# A nanobody against a Loktanella arginine transporter

Our target was an arginine transporter from Loktanella, or possibly one domain of it: MRIIFLGLALVTLNSCGAGVRGEMGKACMASGRSAANSALCSCVQKTANGTLTNRDQKLASTFFEDPQKAQDIRQSDSSTHEAFWTRYRKFTGQAERSCR

The site was mostly helical, with nonpolar residues such as F64, P67 and F91 alongside the charged R33, E65 and E96.

We began with this nanobody: DVQLVESGGGLVQAGGSLRLSCAASGFTFSNYMMYWGRQAPGKGREWVSGISPDGSRTAYASSVKGRFTISRDNAKNTLYLQMNNLKPEDTALYYCVKPKSLLSWLRFEDPDSFYWGQGTQVTVSS

Modelled complex:
């Protein structure tokens, strides 16, 4: 009696670009051209979701094109900008640890 | 070894034009955002313009928007800045800037996240 195991081919559906559809993930994908960017940028978007509000993410997503805006916010005395910058530093710190 | 070599600076009268070039080597140029930065005498460095890897997205500091145009030629590994209607306030050392990693754009406040060229001097007389 021969038991024939039909090998089930595990088809993993890769959600190409799914994690990069948020504002931060799209900015990350636009900032570089590499096949590995999708995984990196999905990680960036996931980290942003846990550390930044939706309004924060919309603002920060402009920084890759317009770095002077980021520098202006860094130098601002506004309490709103200082609070944003505190959350932003937490985000970048976590992304650097987690996304690579 | 990353190299960024700027050229095209000089003396020009207000209202004049200059075109800056940056010859890039030591990395895959077409994979990265590229930027122009500048430093005026007695001031900190500021960002001037940025361009996406394929050139389809550009941004400008408000002080130069409408007067400066960033472009790139990925076949020649060259970044450009066309500067029109120059003002005395545009007098600065102009730098070609490359991010060190694909995450460097998250750290625009940290100059050490980027490679900066040696710069090319632009002087605008009144």
């Amino acid at each position: 009696m021969r038991i024939i195991f039909l090998g089930l081919a595990l088809v993993t559906l890769n959600s190409c670009g799914a994690g990069v559809r948020g504002e931060m993930g799209k900015a990350c994908m636009a900032s570089g051209r590499s096949a590995a960017n999708s995984a990196l940028c999905s990680c960036v978007q996931k980290t942003a979701n846990g550390t930044l509000t939706n309004r924060d993410q919309k603002l920060a997503s402009t920084f890759f094109e317009d770095p002077q805006k980021a520098q202006d916010i860094r130098q601002s005395d506004s309490s709103t900008h200082e609070a944003f910058w505190t959350r932003y530093r937490k985000f970048t710190g976590q992304a650097e640890r987690s996304c690579r | 070894d990353v190299q960024l070599v700027e050229s095209g600076g000089g003396l020009v009268q207000a209202g004049g034009s200059l075109r800056l070039s940056c010859a890039a080597s030591g990395f895959t140029f077409s994979n990265y955002m590229m930027y122009w930065g500048r430093q005026a005498p007695g001031k900190g460095r500021e960002w001037v313009s940025g361009i996406s890897p394929d050139g389809s997205r550009t941004a400008y500091a408000s002080s130069v928007k409408g007067r400066f145009t960033i472009s790139r030629d990925n076949a020649k590994n060259t970044l450009y800045l066309q500067m029109n209607n120059l003002k005395p306030e545009d007098t600065a050392l102009y730098y070609c800037v490359k991010p060190k990693s694909l995450l460097s754009w998250l750290r625009f406040e940290d100059p050490d996240s980027f490679y900066w060229g040696q710069g090319t001097q632009v002087t605008v007389s009144s």

Numbering ran sequentially along each chain, without an antibody scheme. None of these binders was made or assayed, so every structure and outcome was a prediction. Each step was compared with the current lead, the best design up to that point.

## CDR2 near target E65

We started with G50→N, at a binder glycine that only grazed target E65. The swap was computed to be unfavorable. Asparagine merely brushed target F64, E65 and P67, while binder M33 lost its backbone hydrogen bond with target S31. The added side chain may have crowded its neighbors without offering much in return.

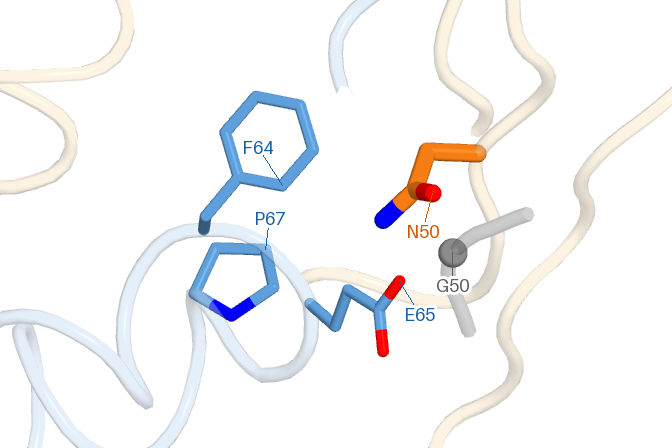
G50→N, with the old residue in gray, the new one in orange and target F64, E65 and P67 in blue. Throughout, dashed lines are the polar contacts of just the one model drawn; the text goes by what most predictions agree on, which may be fewer bonds.

Next, R57→G removed an arginine that lay against target E65 and formed a salt bridge with it. This was a predicted loss. Glycine hardly reached E65, and the salt bridge from binder D54 to target R33 went too. A long, positive side chain seemed a natural partner for that glutamate.

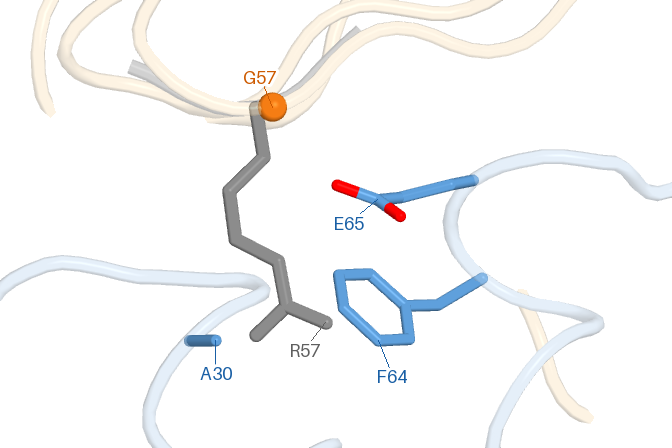
R57→G beside target A30, F64 and E65.

## CDR1 and its CDR2 neighbors

With Y32→W, we enlarged a binder ring that only skimmed target S31. The prediction stayed about level, so the starting design remained the current lead. Tryptophan skimmed S31 just as lightly, and binder P53 came off target R33. The bigger ring apparently found nothing more to hold.

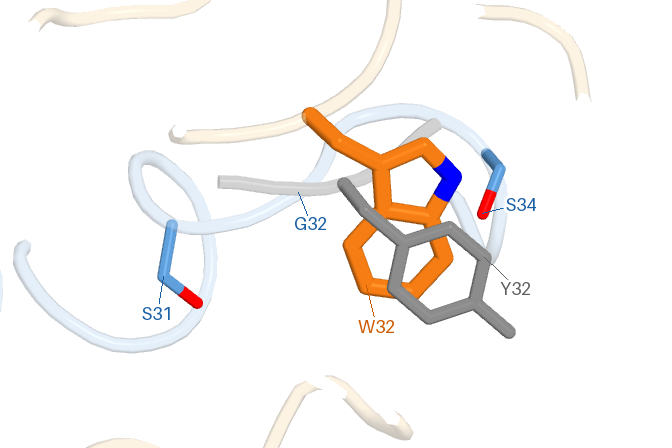
Y32→W near target S31, G32 and S34.

Y32→D/Y35→D replaced that same tyrosine along with binder Y35, which rested on target F64 and P67 and hydrogen-bonded to the F64 backbone. The pair was expected to hurt badly. The pose shifted, leaving binder D32 without a steady contact and D35 in a salt bridge with target R33. Binder N31 and M33 lost their backbone hydrogen bonds to the target, which the new charge pair probably could not repay.

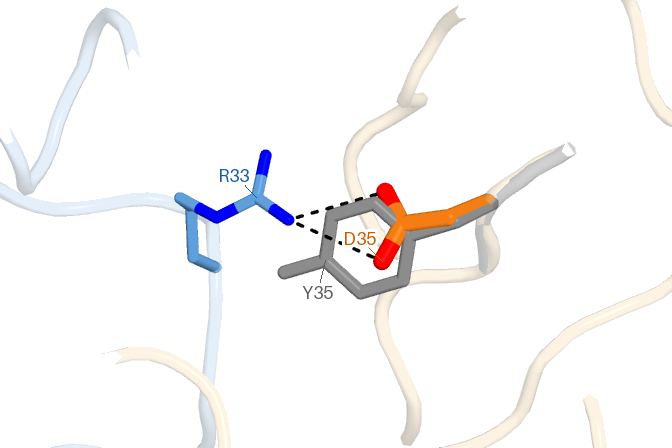
Y35→D with target R33, the old binder overlaid on the new pose.

What about changing only the tyrosine on target F64 and P67, with Y35→E? That came out as a large predicted loss. Glutamate found no lasting partner, the pose moved, and the same backbone bonds broke. Changing this position alone was enough to unseat CDR1, plausibly because a carboxylate suits neither a nonpolar surface nor a backbone carbonyl.

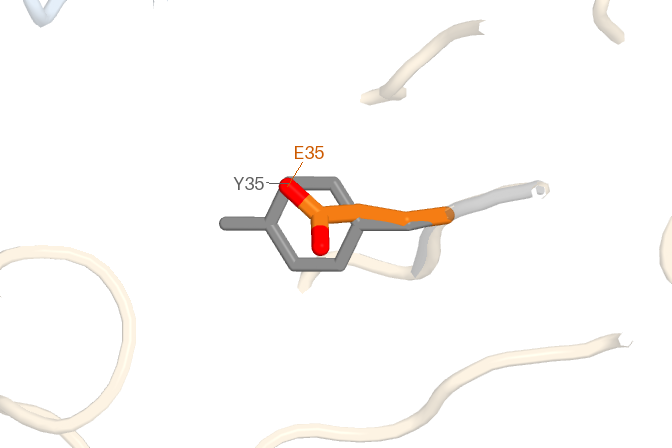
Y35→E, with the old binder superimposed on the new pose.

Y32→G stripped away the binder ring that had grazed target S31. It was computed to be favorable, and this design became the current lead. Glycine still made only glancing contact, and binder D54 lost its salt bridge to target R33, so the contacts did not explain the gain. Perhaps glycine let the loop settle more easily.

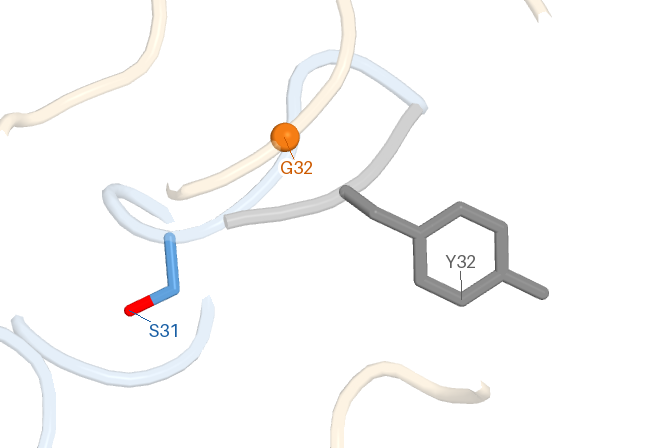
Y32→G next to target S31.

On that background came N31→S/R57→E. Binder N31 shared a backbone hydrogen bond with target R33, and binder R57 paired with target E65. The step was expected to hurt. Serine preserved the backbone bond, but the new glutamate sat against E65, negative beside negative. Repulsion was a likely cause, though neither swap was tried alone.

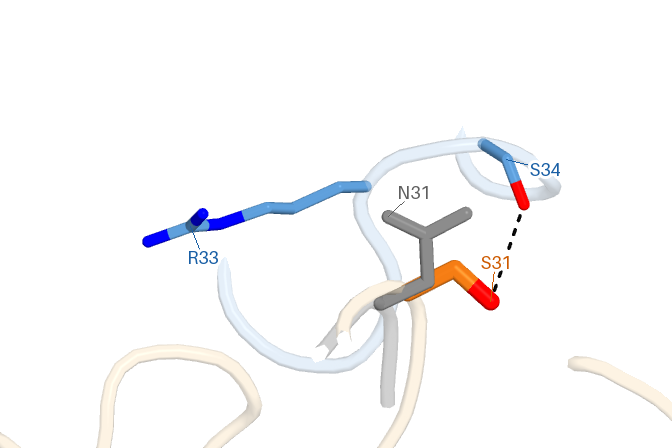
N31→S alongside target R33 and S34.

Y35→R put arginine in place of the ring lying on target F64 and P67. This was computed to be strongly unfavorable. Arginine kept the hydrogen bond to the F64 backbone and the contact with P67, but no longer rested on F64, and binder W47 lost its hydrogen bond to target Q68. A hydrogen-bond donor alone seemed insufficient without the aromatic ring.

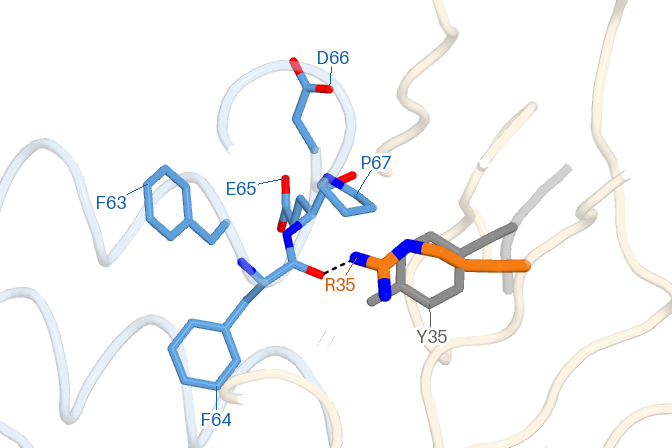
Y35→R among target F63, F64, E65, D66 and P67.

S52→N/R57→P changed a serine with no steady partner and the arginine paired with target E65. The predicted loss was large. In a shifted pose, asparagine brushed target A30 and S31, proline held nothing, and binder Y35 lost its hydrogen bond to target F64. Removing the charge while constraining the backbone may have displaced the loop, although the two swaps could not be separated.

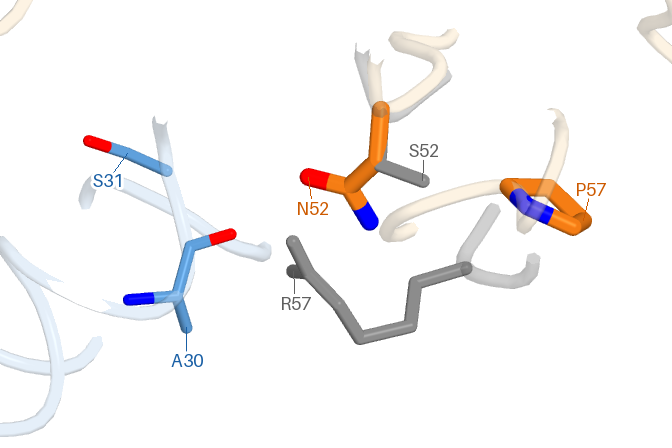
S52→N/R57→P near target A30 and S31, the old binder overlaid on the new pose.

Then came N31→D/G32→R, where the binder's asparagine bonded to the backbone of target R33 and its glycine skimmed target S31. Together they were computed to be unfavorable. Aspartate lost that bond and formed no salt bridge with R33, while arginine still only skimmed S31. The loop's shape probably mattered more here than added charges.

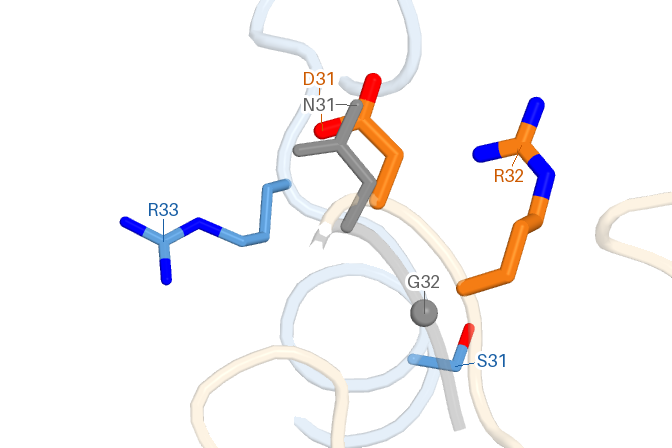
N31→D/G32→R facing target S31 and R33.

## Side chains of CDR3 and CDR2

F108→L trimmed a CDR3 ring that touched target P67, A70, Q71 and W85. It was predicted to be roughly neutral and was not kept. Leucine retained only P67, and binder W105 came away from target F63. Those lost contacts apparently contributed little.

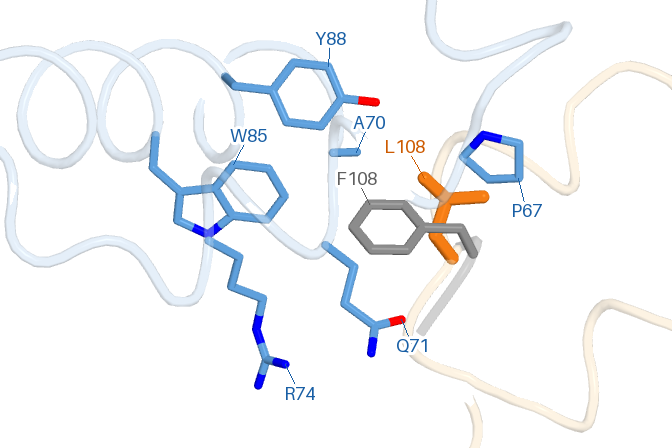
F108→L with target P67, A70, Q71, R74, W85 and Y88.

In P53→L/A59→H, the binder's proline had lain along target S31, G32 and R33, and its alanine against target E65 and D66. A predicted loss followed. Histidine added a hydrogen bond to E65, but leucine held only R33, and binder A61 left target Q68. The bulkier pair may have spoiled a close fit.

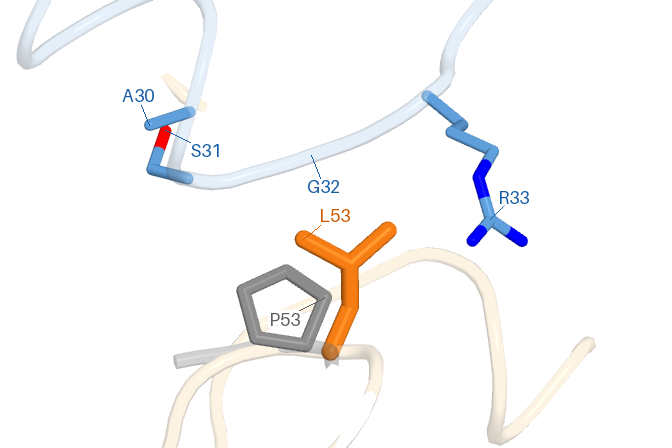
P53→L beside target A30, S31, G32 and R33.

S52→F placed a ring where the binder's serine had no regular contact with the target. The swap was expected to help, and it joined Y32→G in the current lead. Phenylalanine settled against target A30, S31, F64 and E65, and binder G50 gained a backbone hydrogen bond with E65. The ring likely filled a gap between two stretches of the target that serine was too small to span.

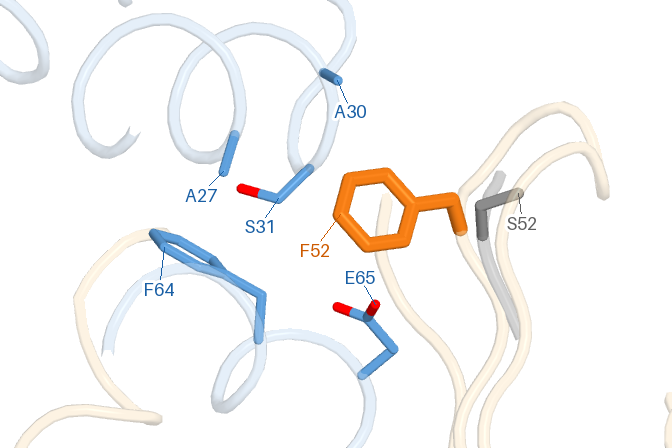
S52→F amid target A27, A30, S31, F64 and E65.

L102→V/W105→V shrank two CDR3 residues, a leucine touching target C28, N37 and L40 and a tryptophan touching target M24, F64 and F91. Predicted binding hardly changed, and the current lead stood. Binder V102 kept L40 and V105 kept F64, while binder L106 reached F64 and gained a backbone hydrogen bond to target Y88. That neighbor may have made up for the lost bulk.

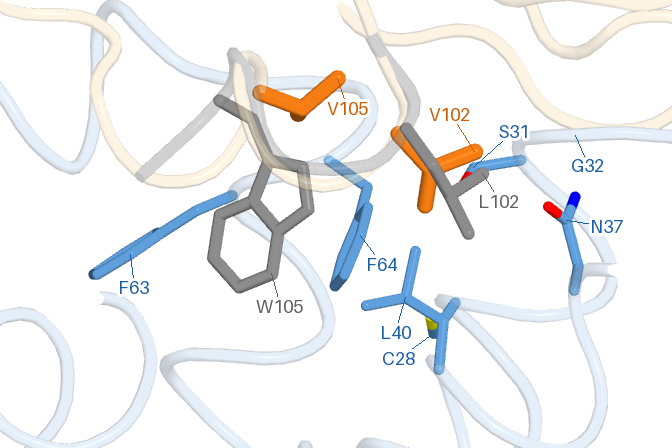
L102→V/W105→V with target residues including C28, N37, L40 and F64.

## Around target S31 and F64

Y35→S left a small hydroxyl side chain where tyrosine had bonded to the target F64 backbone and covered F64, E65 and P67. It was expected to hurt severely. Serine made no stable contact, and the hydrogen bonds from binder W47 to target Q68 and binder G50 to target E65 vanished. Since even an uncharged replacement fared this way, tyrosine's reach and flat surface looked central.

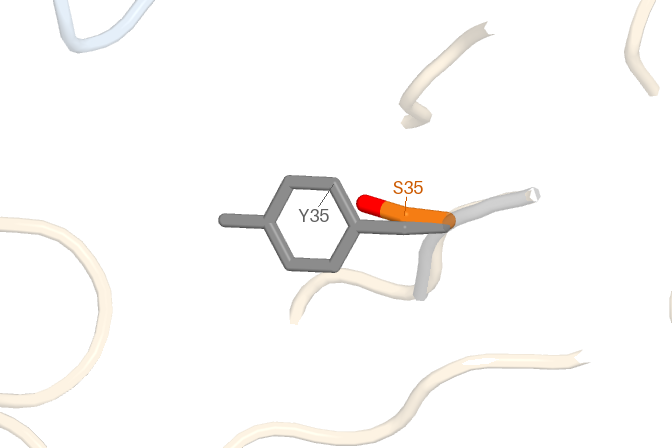
Y35→S, with the old binder laid over the new pose.

P53→D/A59→V revisited the proline on target S31 and R33 and the alanine on target E65 and D66. This combination was computed to be unfavorable. Aspartate gained a salt bridge to R33 and hydrogen bonds to target S34, while valine kept only E65. But binder N31 lost its backbone bond to R33, and binder M33 slipped off S31 and E65. The new polar contacts seemed to come at the expense of CDR1's fit.

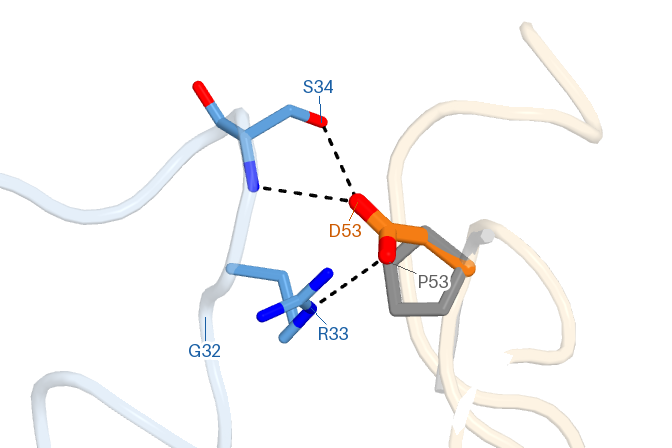
P53→D with target G32, R33 and S34, the old binder superimposed on the new pose.

M33→Y/A59→K changed the binder methionine spanning target S31 and E65, plus the alanine on target E65 and D66. The result was a steep predicted loss. Tyrosine lay on target F64 instead, and lysine formed a salt bridge with E65, but binder G50 lost its backbone bond there and binder F52 left S31. Crowding was plausible, from either swap or both.

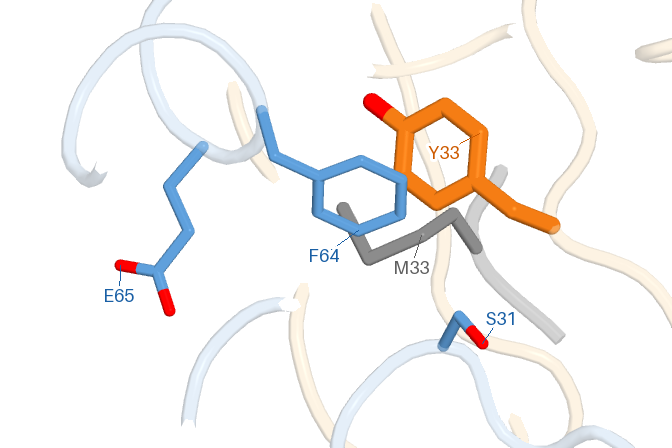
M33→Y near target S31, F64 and E65.

## CDR1 and CDR3 against the helices

G32→L/F108→Y altered the binder glycine grazing target S31 and the ring on target P67, A70, Q71 and W85. The pair was expected to hurt. Leucine found no steady partner, tyrosine sat on target F63 and P67, and binder N31 and Y35 lost their hydrogen bonds to the target backbone. Either swap might have nudged CDR1 out of register.

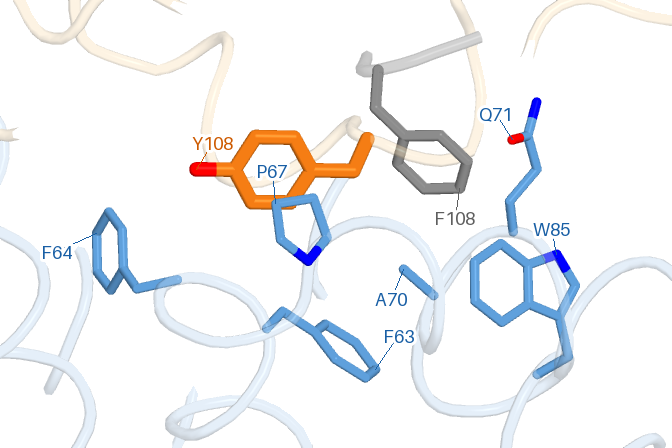
F108→Y among target F63, F64, P67, A70, Q71 and W85.

W105→V/L106→F replaced the tryptophan on target M24, F64 and F91 and the leucine on target F91 and T92. This brought a predicted gain, and both swaps entered the current lead. Valine kept F64, while phenylalanine nestled among target M24, V44, F64, F91, T92 and A95. A ring seemed to reach this largely nonpolar patch better from position 106, though it may have needed the room that valine left.

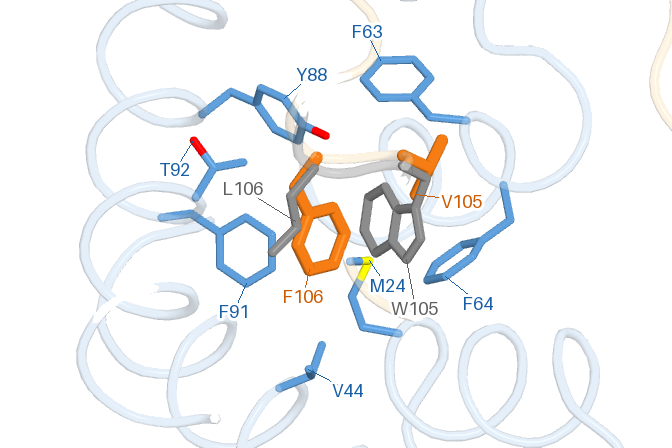
W105→V/L106→F with target M24, V44, F63, F64, Y88, F91 and T92.

## The whole interface

The best design carried Y32→G/S52→F/W105→V/L106→F. It was computed to be far more favorable than the start, and its interface was modelled with confidence.

Its sequence was: DVQLVESGGGLVQAGGSLRLSCAASGFTFSNGMMYWGRQAPGKGREWVSGIFPDGSRTAYASSVKGRFTISRDNAKNTLYLQMNNLKPEDTALYYCVKPKSLLSVFRFEDPDSFYWGQGTQVTVSS

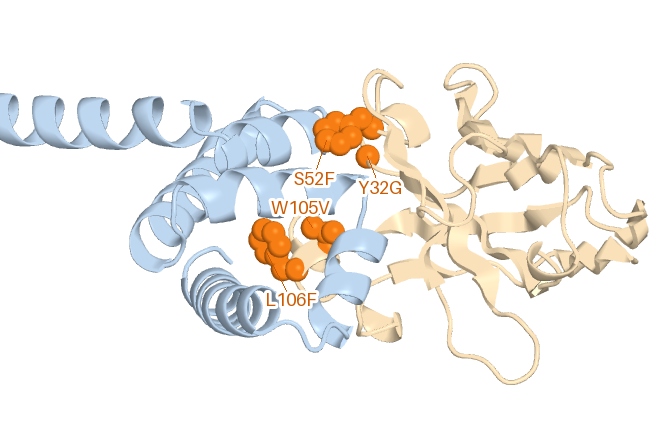
The final complex, with the target in pale blue, the binder in pale orange and the changed side chains as orange spheres.

So what did this target want from a binder? Above all, the predictions favored tyrosine at binder position 35, covering target F64 and P67 and bonding to the backbone. They favored phenylalanine at 52, spanning target S31 and F64, and arginine at 57, opposite target E65. In CDR3 they preferred valine at 105 together with phenylalanine at 106, while smaller nonpolar residues were tolerated at 108 and, alongside V105, at 102.

Elsewhere in the binder, the predictions favored glycine at 32 and 50 and an intact backbone bond from N31 to target R33. They also leaned toward keeping binder M33, P53 and A59, though that evidence came only from paired swaps. What they argued against was replacing Y35, removing the positive charge facing target E65, and accepting new salt bridges at the cost of backbone hydrogen bonds and a snug fit.